Biochemist: The target is a core-binding (CB) domain-containing protein from Actinomycetes.

Target sequence: MQLLNLDKITLGMPGAWAGFLRDWDRTLRAGNYPETTRYNYLLAVAQLARYLGDRGPGGEEGTQDPVNVTKPQIEAFQAWMISSRSASTAVNKHKAMQQFFKWLAVDEGEIDRSPMEHVKQPRTSQKL

Starting minibinder: MRRLTKAERREFRRLRGRNRRFREYGQGTRAEYDAGNARLRELFAIRGWPYDPDNPALLDAFDAFLRAEEA

Here is the predicted structure of the unmutated complex.
């Protein structure tokens, strides 16, 4: 299954996002992650980047560089994904974001701590 | 010669990544790239290593050296 095209995934991305995604793919390749996992991870973070790029003036500098992403921005994306798609889809995006921001903090040294640190995984219960 | 601190090792990782993204993707400015190279030279000097921006393989070698020291 030949899904991963980094040029397509990163097309039109704001700011530094594209370069970080290309470097993250390099890291994932070095860790022997299969193409389907790399594709799903990269696509999820690209969707976050695009979501934040569309969300108005309060996040503009933050959305042009992943180092400025905040917990409320991630929570807004999760809520939007739950309402527009499903909780199950949001859980998959949560996992990918968790790995990306851990990499950005630990491996790349760009941030002191992940904005995902206290973001709860979406509940998948059908009944509240 | 002293070892790099945890903060200095993290700074090195950040500058190495930014250096790579400028060289390979054109990401960032020339001024940032030049400042990063000056700072990389200082970090290398802590361990007695010369740094030459025209030899970026030195960044990977220094990274491996620092990881070996941490073990």
């Amino acid at each position: 299954m030949q899904l991963l095209n980094l040029d397509k995934i990163t097309l039109g991305m704001p700011g530094a996002w594209a370069g970080f995604l290309r470097d993250w793919d390099r890291t994932l390749r070095a860790g022997n992650y299969p193409e389907t996992t790399r594709y799903n991870y990269l696509l999820a973070v690209a969707q976050l980047a695009r979501y934040l790029g569309d969300r108005g003036p309060g996040g503009e500098e933050g959305t042009q560089d992943p180092v400025n992403v905040t917990k409320p921005q991630i929570e807004a994306f999760q809520a939007w994904m739950i309402s527009s798609r499903s909780a199950s889809t949001a859980v998959n995006k949560h996992k990918a974001m968790q790995q990306f921001f851990k990499w950005l903090a630990v491996d790349e040294g760009e941030i002191d701590r992940s904005p995902m640190e206290h973001v709860k995984q979406p509940r998948t219960s059908q009944k509240l | 010669m002293r070892r790099l601190t945890k903060a200095e090792r993290r700074e090195f990782r950040r500058l190495r990544g930014r250096n790579r993204r400028f060289r390979e993707y054109g990401q960032g400015t020339r001024a940032e790239y030049d400042a990063g190279n000056a700072r990389l030279r200082e970090l290398f000097a802590i361990r007695g290593w010369p740094y030459d921006p025209d030899n970026p393989a030195l960044l990977d070698a220094f990274d491996a050296f620092l990881r070996a020291e941490e073990a």

Structural biologist: All structures and binding outcomes here are computed predictions, not measurements.

Biochemist: What happens with Arg18 to Leu, Arg21 to Lys and Tyr25 to Phe in the binder's first helix?

Structural biologist: Arg18 forms a salt bridge with target Glu110, and Arg21 with Asp23, Glu108 and Glu110. Tyr25 hydrogen-bonds to target Asp23. The mutant is predicted to bind far worse, with no reliable placement. Lost charge pairing and a missing hydroxyl may both contribute.

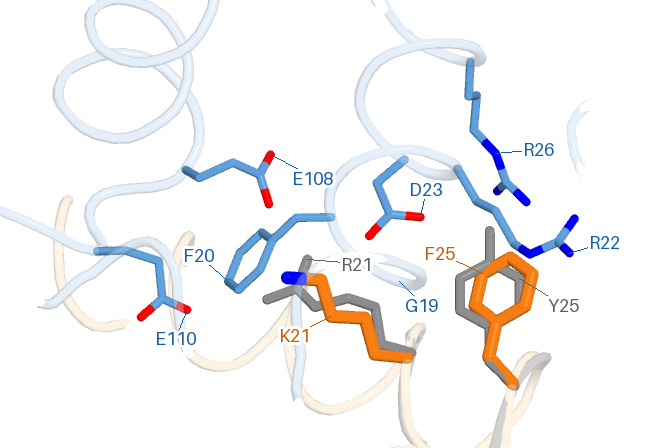
Arg21 to Lys and Tyr25 to Phe overlaid on the parent's pose, with old side chains gray, new ones orange and target residues, including Asp23, Glu108 and Glu110, blue. Dashes in these pictures mark polar contacts in a single prediction; only those that persist from model to model count as bonds in the text.

Biochemist: And Arg14 to His, Tyr25 to Glu and Gln27 to Leu?

Structural biologist: Arg14 rests against target Glu110, Tyr25 against Gly19 and Arg22, and the loop residue Gln27 against Ala16. The modelled interface deteriorates sharply, leaving no dependable pose. Glu25 might be repelled by target Asp23, though its effect isn't isolated.

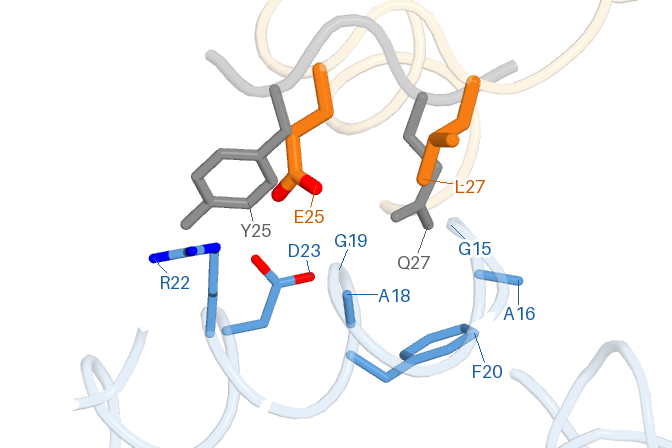
Tyr25 to Glu and Gln27 to Leu near target Ala16, Gly19 and Asp23.

Biochemist: What about Arg14 to Glu alone?

Structural biologist: Besides touching target Glu110, Arg14 shares a backbone-to-backbone hydrogen bond with Glu108. This is a much poorer predicted binder, of uncertain position. Glutamate could make the same backbone bond, so the side chain is the likely cause, bringing negative charge beside two target acids.

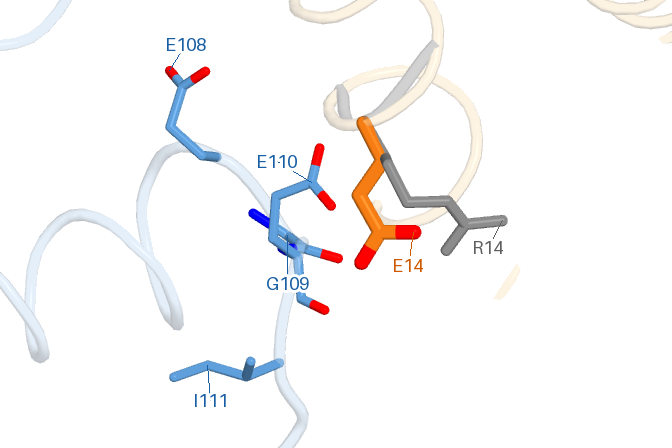
Arg14 to Glu on the parent's pose, beside target Glu108 and Glu110.

Biochemist: How does Arg20 to His fare?

Structural biologist: Binder Arg20, also in the first helix, pairs with target Asp23 and Glu108 but lies near the positive Arg26. The mutant is predicted to bind better and becomes the parent. His20 hydrogen-bonds to Asp23 and Arg26 and leans on the latter, while binder Glu24 loses its salt bridge to Arg26. Relief of repulsion plausibly outweighs the lost ion pairs.

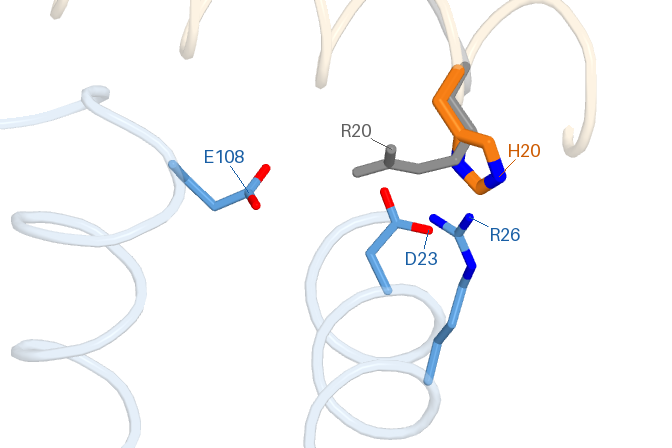
Arg20 to His with target Asp23, Arg26 and Glu108.

Biochemist: What of Arg10 to Lys with Arg18 to His?

Structural biologist: Both face a target loop. Arg10 contacts Gly109 and Ile111 and pairs with Asp112, while Arg18 pairs with Glu110. The mutant is predicted to bind much more weakly. Lys10 hydrogen-bonds to the Ile111 backbone and His18 to Glu110, but both salt bridges disappear, which may explain the decline. Binder Arg13, His20 and Gln27 also lose contacts.

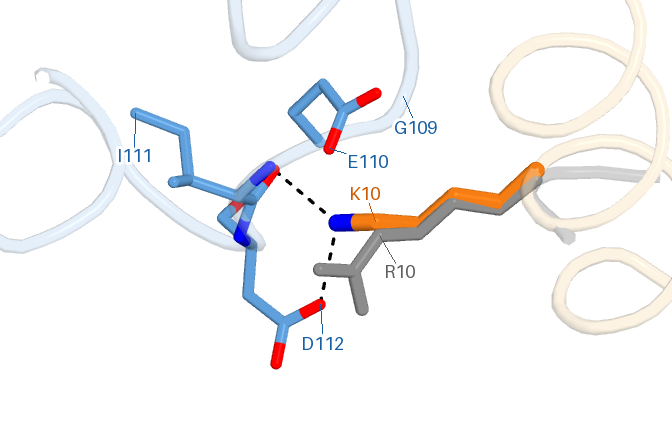
Arg10 to Lys beside target Gly109, Ile111 and Asp112.

Biochemist: And Arg13 to Tyr, Arg14 to Val and Tyr25 to Gln?

Structural biologist: In the parent, Arg13 hydrogen-bonds to the backbone of target Val106, Arg14 to that of Glu108, and Tyr25 to Asp23. The modelled interface deteriorates greatly, and no trustworthy arrangement emerges. Removing two positive charges near an acidic surface could be part of the reason.

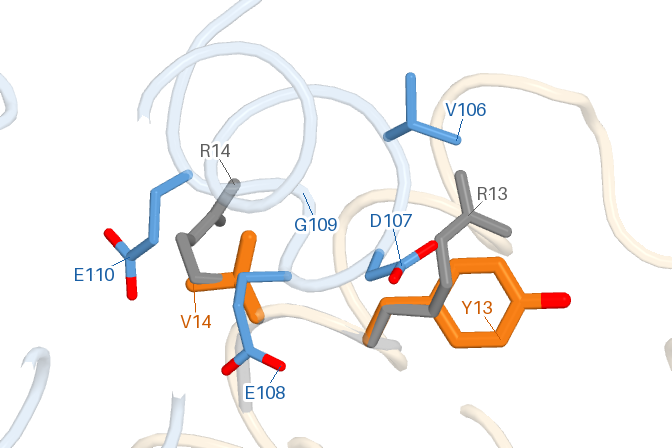
Arg13 to Tyr and Arg14 to Val on the parent's pose, near target Val106, Glu108 and Glu110.

Biochemist: What does Arg21 to His do by itself?

Structural biologist: Arg21 lies over target Gly19 and Phe20, reaching Asp23, Glu108 and Glu110. With histidine, the design is predicted to bind far worse and cannot be placed reliably. Shorter and mostly neutral, histidine probably cannot span that acidic cluster or balance its charge.

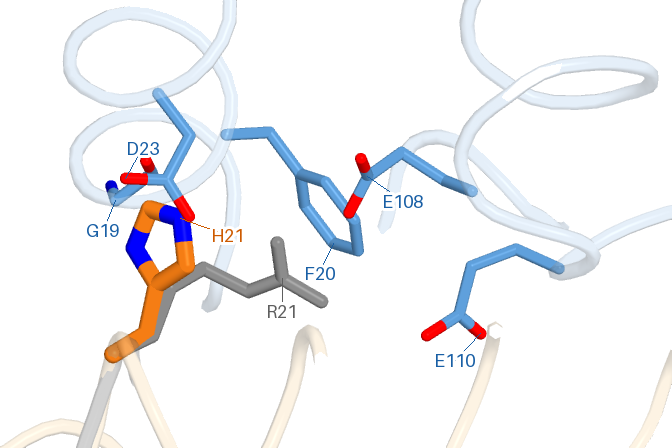
Arg21 to His on the parent's pose, among target Asp23, Glu108 and Glu110.

Biochemist: How about Gln27 to Asn, Pro50 to Thr and Ala61 to Ser?

Structural biologist: Gln27 touches target Ala16 and hydrogen-bonds to the Gly19 backbone. Pro50, in a loop, and Ala61, in the third helix, make no lasting target contact. The modelled interface improves, and all three substitutions carry forward. Asn27 bonds to the backbone of target Gly15, Thr50 and Ser61 remain unengaged, and binder His20 loses its hydrogen bond to Arg26. The shorter amide may fit better, but the distant changes could also contribute.

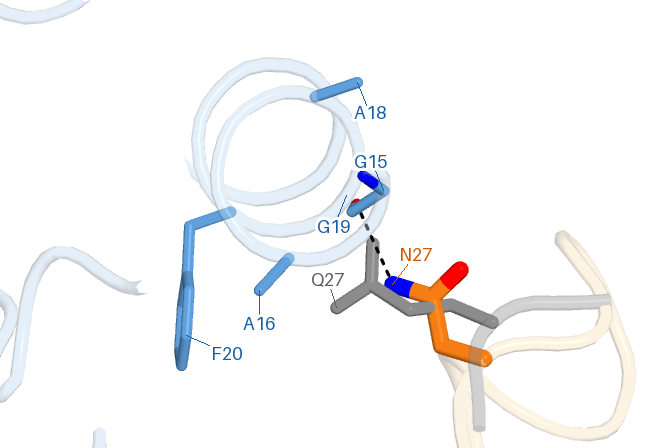
Gln27 to Asn beside target Gly15, Ala16 and Gly19.

Biochemist: What follows from Tyr25 to Glu with Asn27 to Gln?

Structural biologist: Tyr25 covers target Gly19, Arg22 and Asp23, and Asn27 bonds to Gly15. The result is a far poorer predicted binder without a settled pose. Earlier parents accommodate Gln27, so suspicion falls on replacing the aromatic ring with an acid.

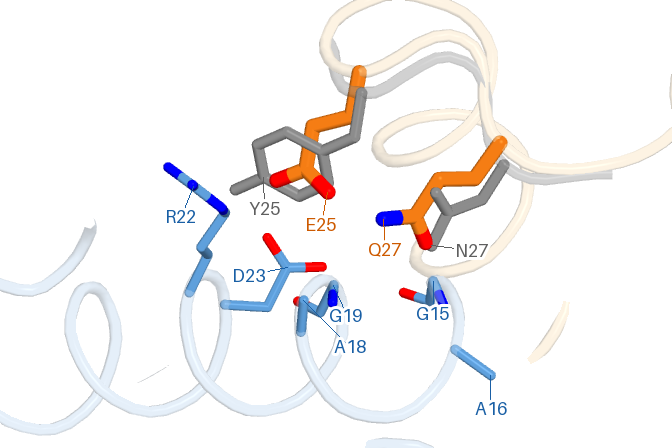
Tyr25 to Glu and Asn27 to Gln on the parent's pose, near target Gly15, Arg22 and Asp23.

Biochemist: And Arg13 to Asn with Arg18 to His?

Structural biologist: Arg13 now touches target Asp107, while Arg18 pairs with Glu110. This mutant is predicted to bind much more weakly, and its contacts are uncertain. Both mutants containing His18 fare badly, suggesting that Glu110 prefers a charged partner, though neither isolates that substitution.

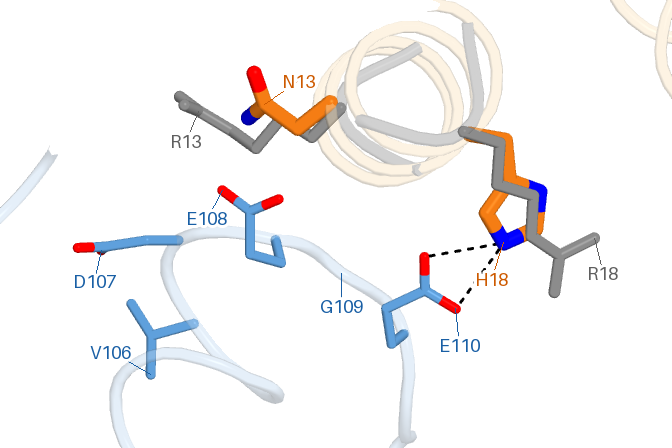
Arg13 to Asn and Arg18 to His near target Asp107 and Glu110.

Biochemist: What about Arg10 to Asn and Arg21 to Leu?

Structural biologist: Arg10 pairs with target Asp112, and Arg21 with the acidic cluster around Glu108. The modelled interface deteriorates severely, with no credible docking. Leucine offers those carboxylates no polar partner, which fits the result for histidine at position 21, although Asn10 may add to the loss.

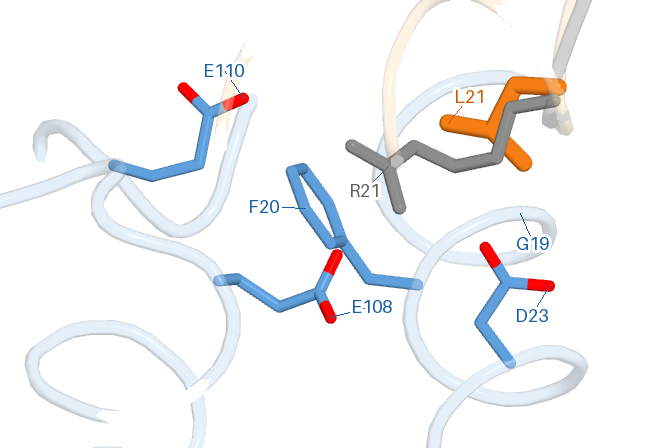
Arg21 to Leu on the parent's pose, with target Phe20, Asp23, Glu108 and Glu110.

Biochemist: How do His20 to Lys and Tyr25 to Asn fare?

Structural biologist: Both original residues hydrogen-bond to target Asp23. The mutant is predicted to bind far worse, and its placement is unresolved. Lysine may restore repulsion with target Arg26, while asparagine lacks tyrosine's broad packing surface.

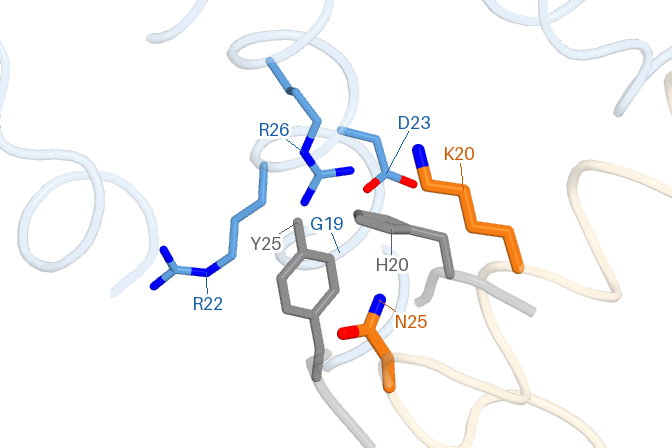
His20 to Lys and Tyr25 to Asn near target Arg22, Asp23 and Arg26.

Biochemist: And Arg9 to Ala with Arg10 to Lys?

Structural biologist: Arg9, in the first helix, has no persistent target contact. Arg10 bonds to the backbone of target Gly109 and pairs with Asp112. This mutant is predicted to bind more tightly and becomes the parent. Lys10 keeps the salt bridge and hydrogen-bonds to the backbones of target Ala105 and Ile111, although binder Arg16 now approaches target Arg26. Lysine's compact charged tip may suit those backbone carbonyls. Its earlier poor showing might therefore reflect the accompanying His18, or a need for Ala9.

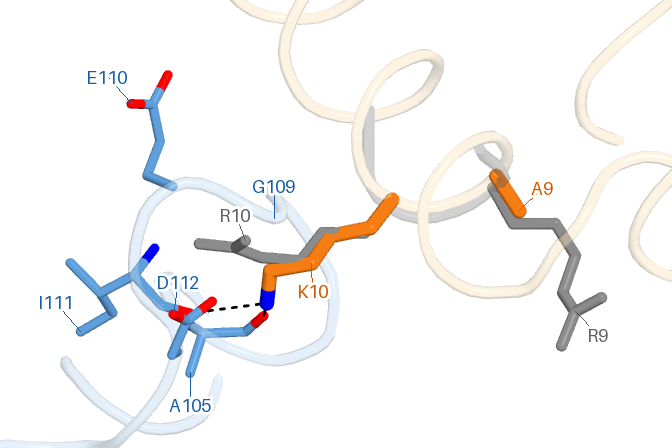
Arg9 to Ala and Arg10 to Lys with target Ala105, Ile111 and Asp112.

Biochemist: What happens with Arg18 to Leu and His20 to Asn?

Structural biologist: Arg18 pairs with target Glu110, while His20 bonds to Asp23 and rests against Arg26. This is a much poorer predicted binder, lacking a reliable pose. Leucine cannot replace the salt bridge, and asparagine may pack less well than the histidine ring.

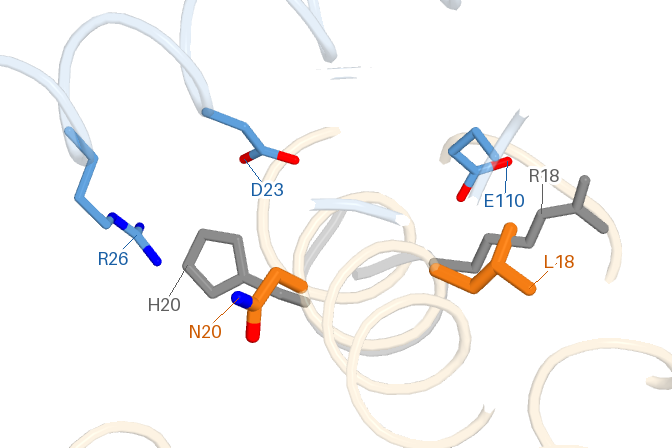
Arg18 to Leu and His20 to Asn with target Asp23, Arg26 and Glu110.

Biochemist: What of Arg18 to Thr, Arg21 to Tyr and Tyr25 to Asn?

Structural biologist: Together the original residues engage target Asp23, Glu108 and Glu110 and cover Gly19. The modelled interface deteriorates drastically, leaving the new contacts unknown. The mutant probably sacrifices both charge pairing and packing.

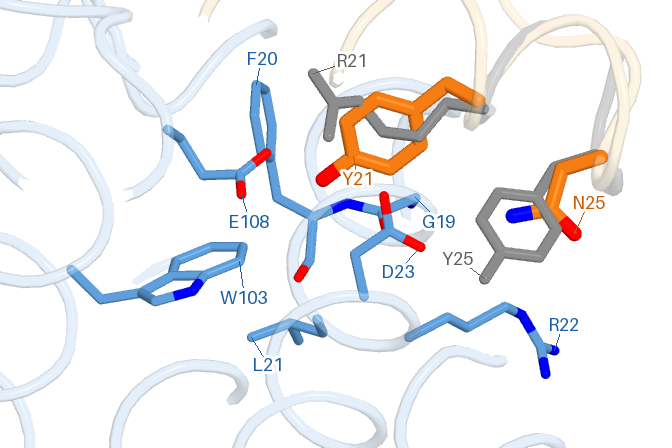
Arg21 to Tyr and Tyr25 to Asn on the parent's pose, near target Gly19, Asp23 and Glu108.

Biochemist: How about Lys10 to Arg and His20 to Arg?

Structural biologist: Lys10 engages target Asp112 and the Ala105 and Ile111 backbones, and His20 contacts Asp23 and Arg26. The mutant is predicted to bind worse. Arg10 retains the salt bridge but loses the backbone bonds, and Arg20 sits near target Arg26 without bonding to Asp23. Either change could account for the decline, even though binder Arg16 no longer lies close to Arg26.

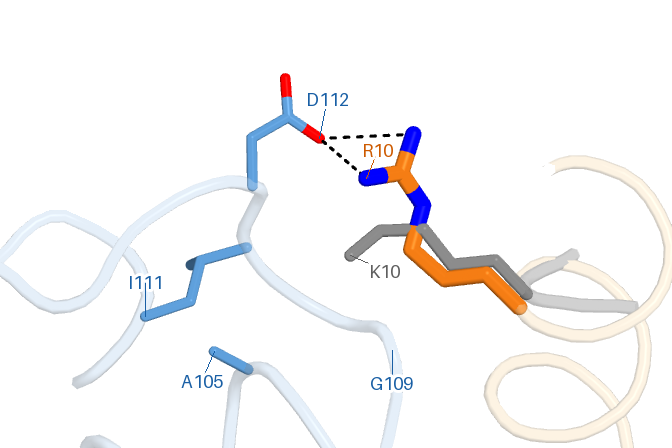
Lys10 to Arg beside target Ala105, Ile111 and Asp112.

Biochemist: And Lys10 to Arg, Tyr25 to Asn and Arg67 to Glu?

Structural biologist: Lys10 holds the target loop around Asp112, Tyr25 lies against the helix bearing Asp23, and Arg67, in the binder's third helix, only grazes target Asp107. The mutant is predicted to bind far more weakly, with no convincing placement. Losing tyrosine is a plausible cause, since every mutant lacking Tyr25 fares badly, but it never changes alone.

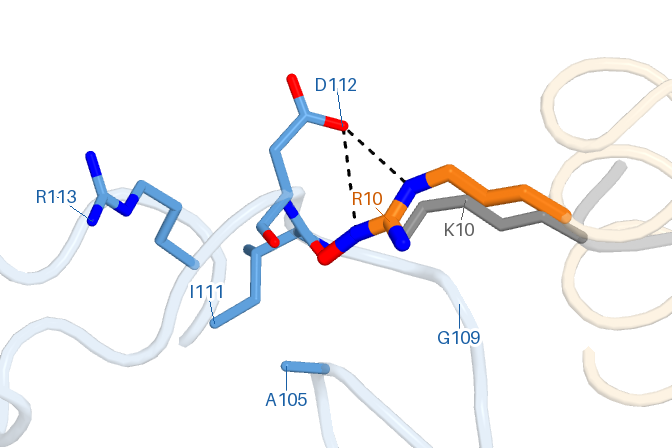
Lys10 to Arg with target Ala105, Gly109, Asp112 and Arg113.

Biochemist: Which design comes out best overall?

Structural biologist: The parent carrying Arg9 to Ala, Arg10 to Lys, Arg20 to His, Gln27 to Asn, Pro50 to Thr and Ala61 to Ser. It is predicted to bind far better than the starting design, and its interface is modelled with confidence.

Final sequence: MRRLTKAEAKEFRRLRGRNHRFREYGNGTRAEYDAGNARLRELFAIRGWTYDPDNPALLDSFDAFLRAEEA

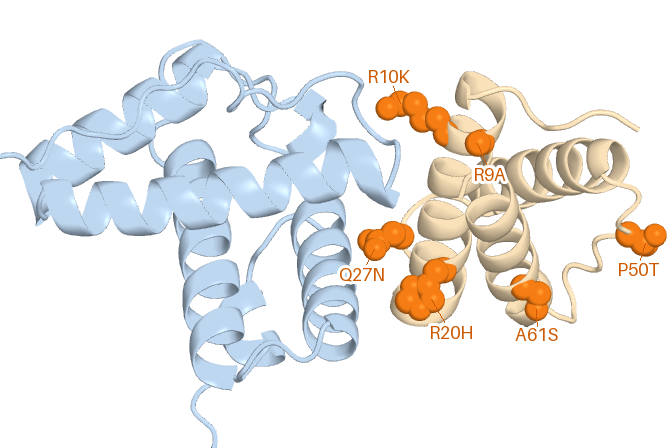
The whole final complex, with the target pale blue, the binder pale orange and side chains that differ from the start as orange spheres.

Biochemist: So what does this target want from a binder?

Structural biologist: The predictions favor a helix presenting long, positive side chains to target Asp23, Glu108, Glu110 and Asp112. Single substitutions support keeping binder Arg14 and Arg21, while the evidence for Arg18 and Lys10 comes from combined changes. At binder position 20, beside target Arg26, they favor histidine, which can hydrogen-bond to Asp23 while staying mostly neutral.

With less certainty, they favor binder Tyr25, whose ring covers target Gly19 and Arg22 as it bonds to Asp23, and a short amide at position 27 for the target's Gly15 backbone. They argue against acids at binder positions 14 and 25, shorter or uncharged replacements at 18 and 21, and a positive charge at 20.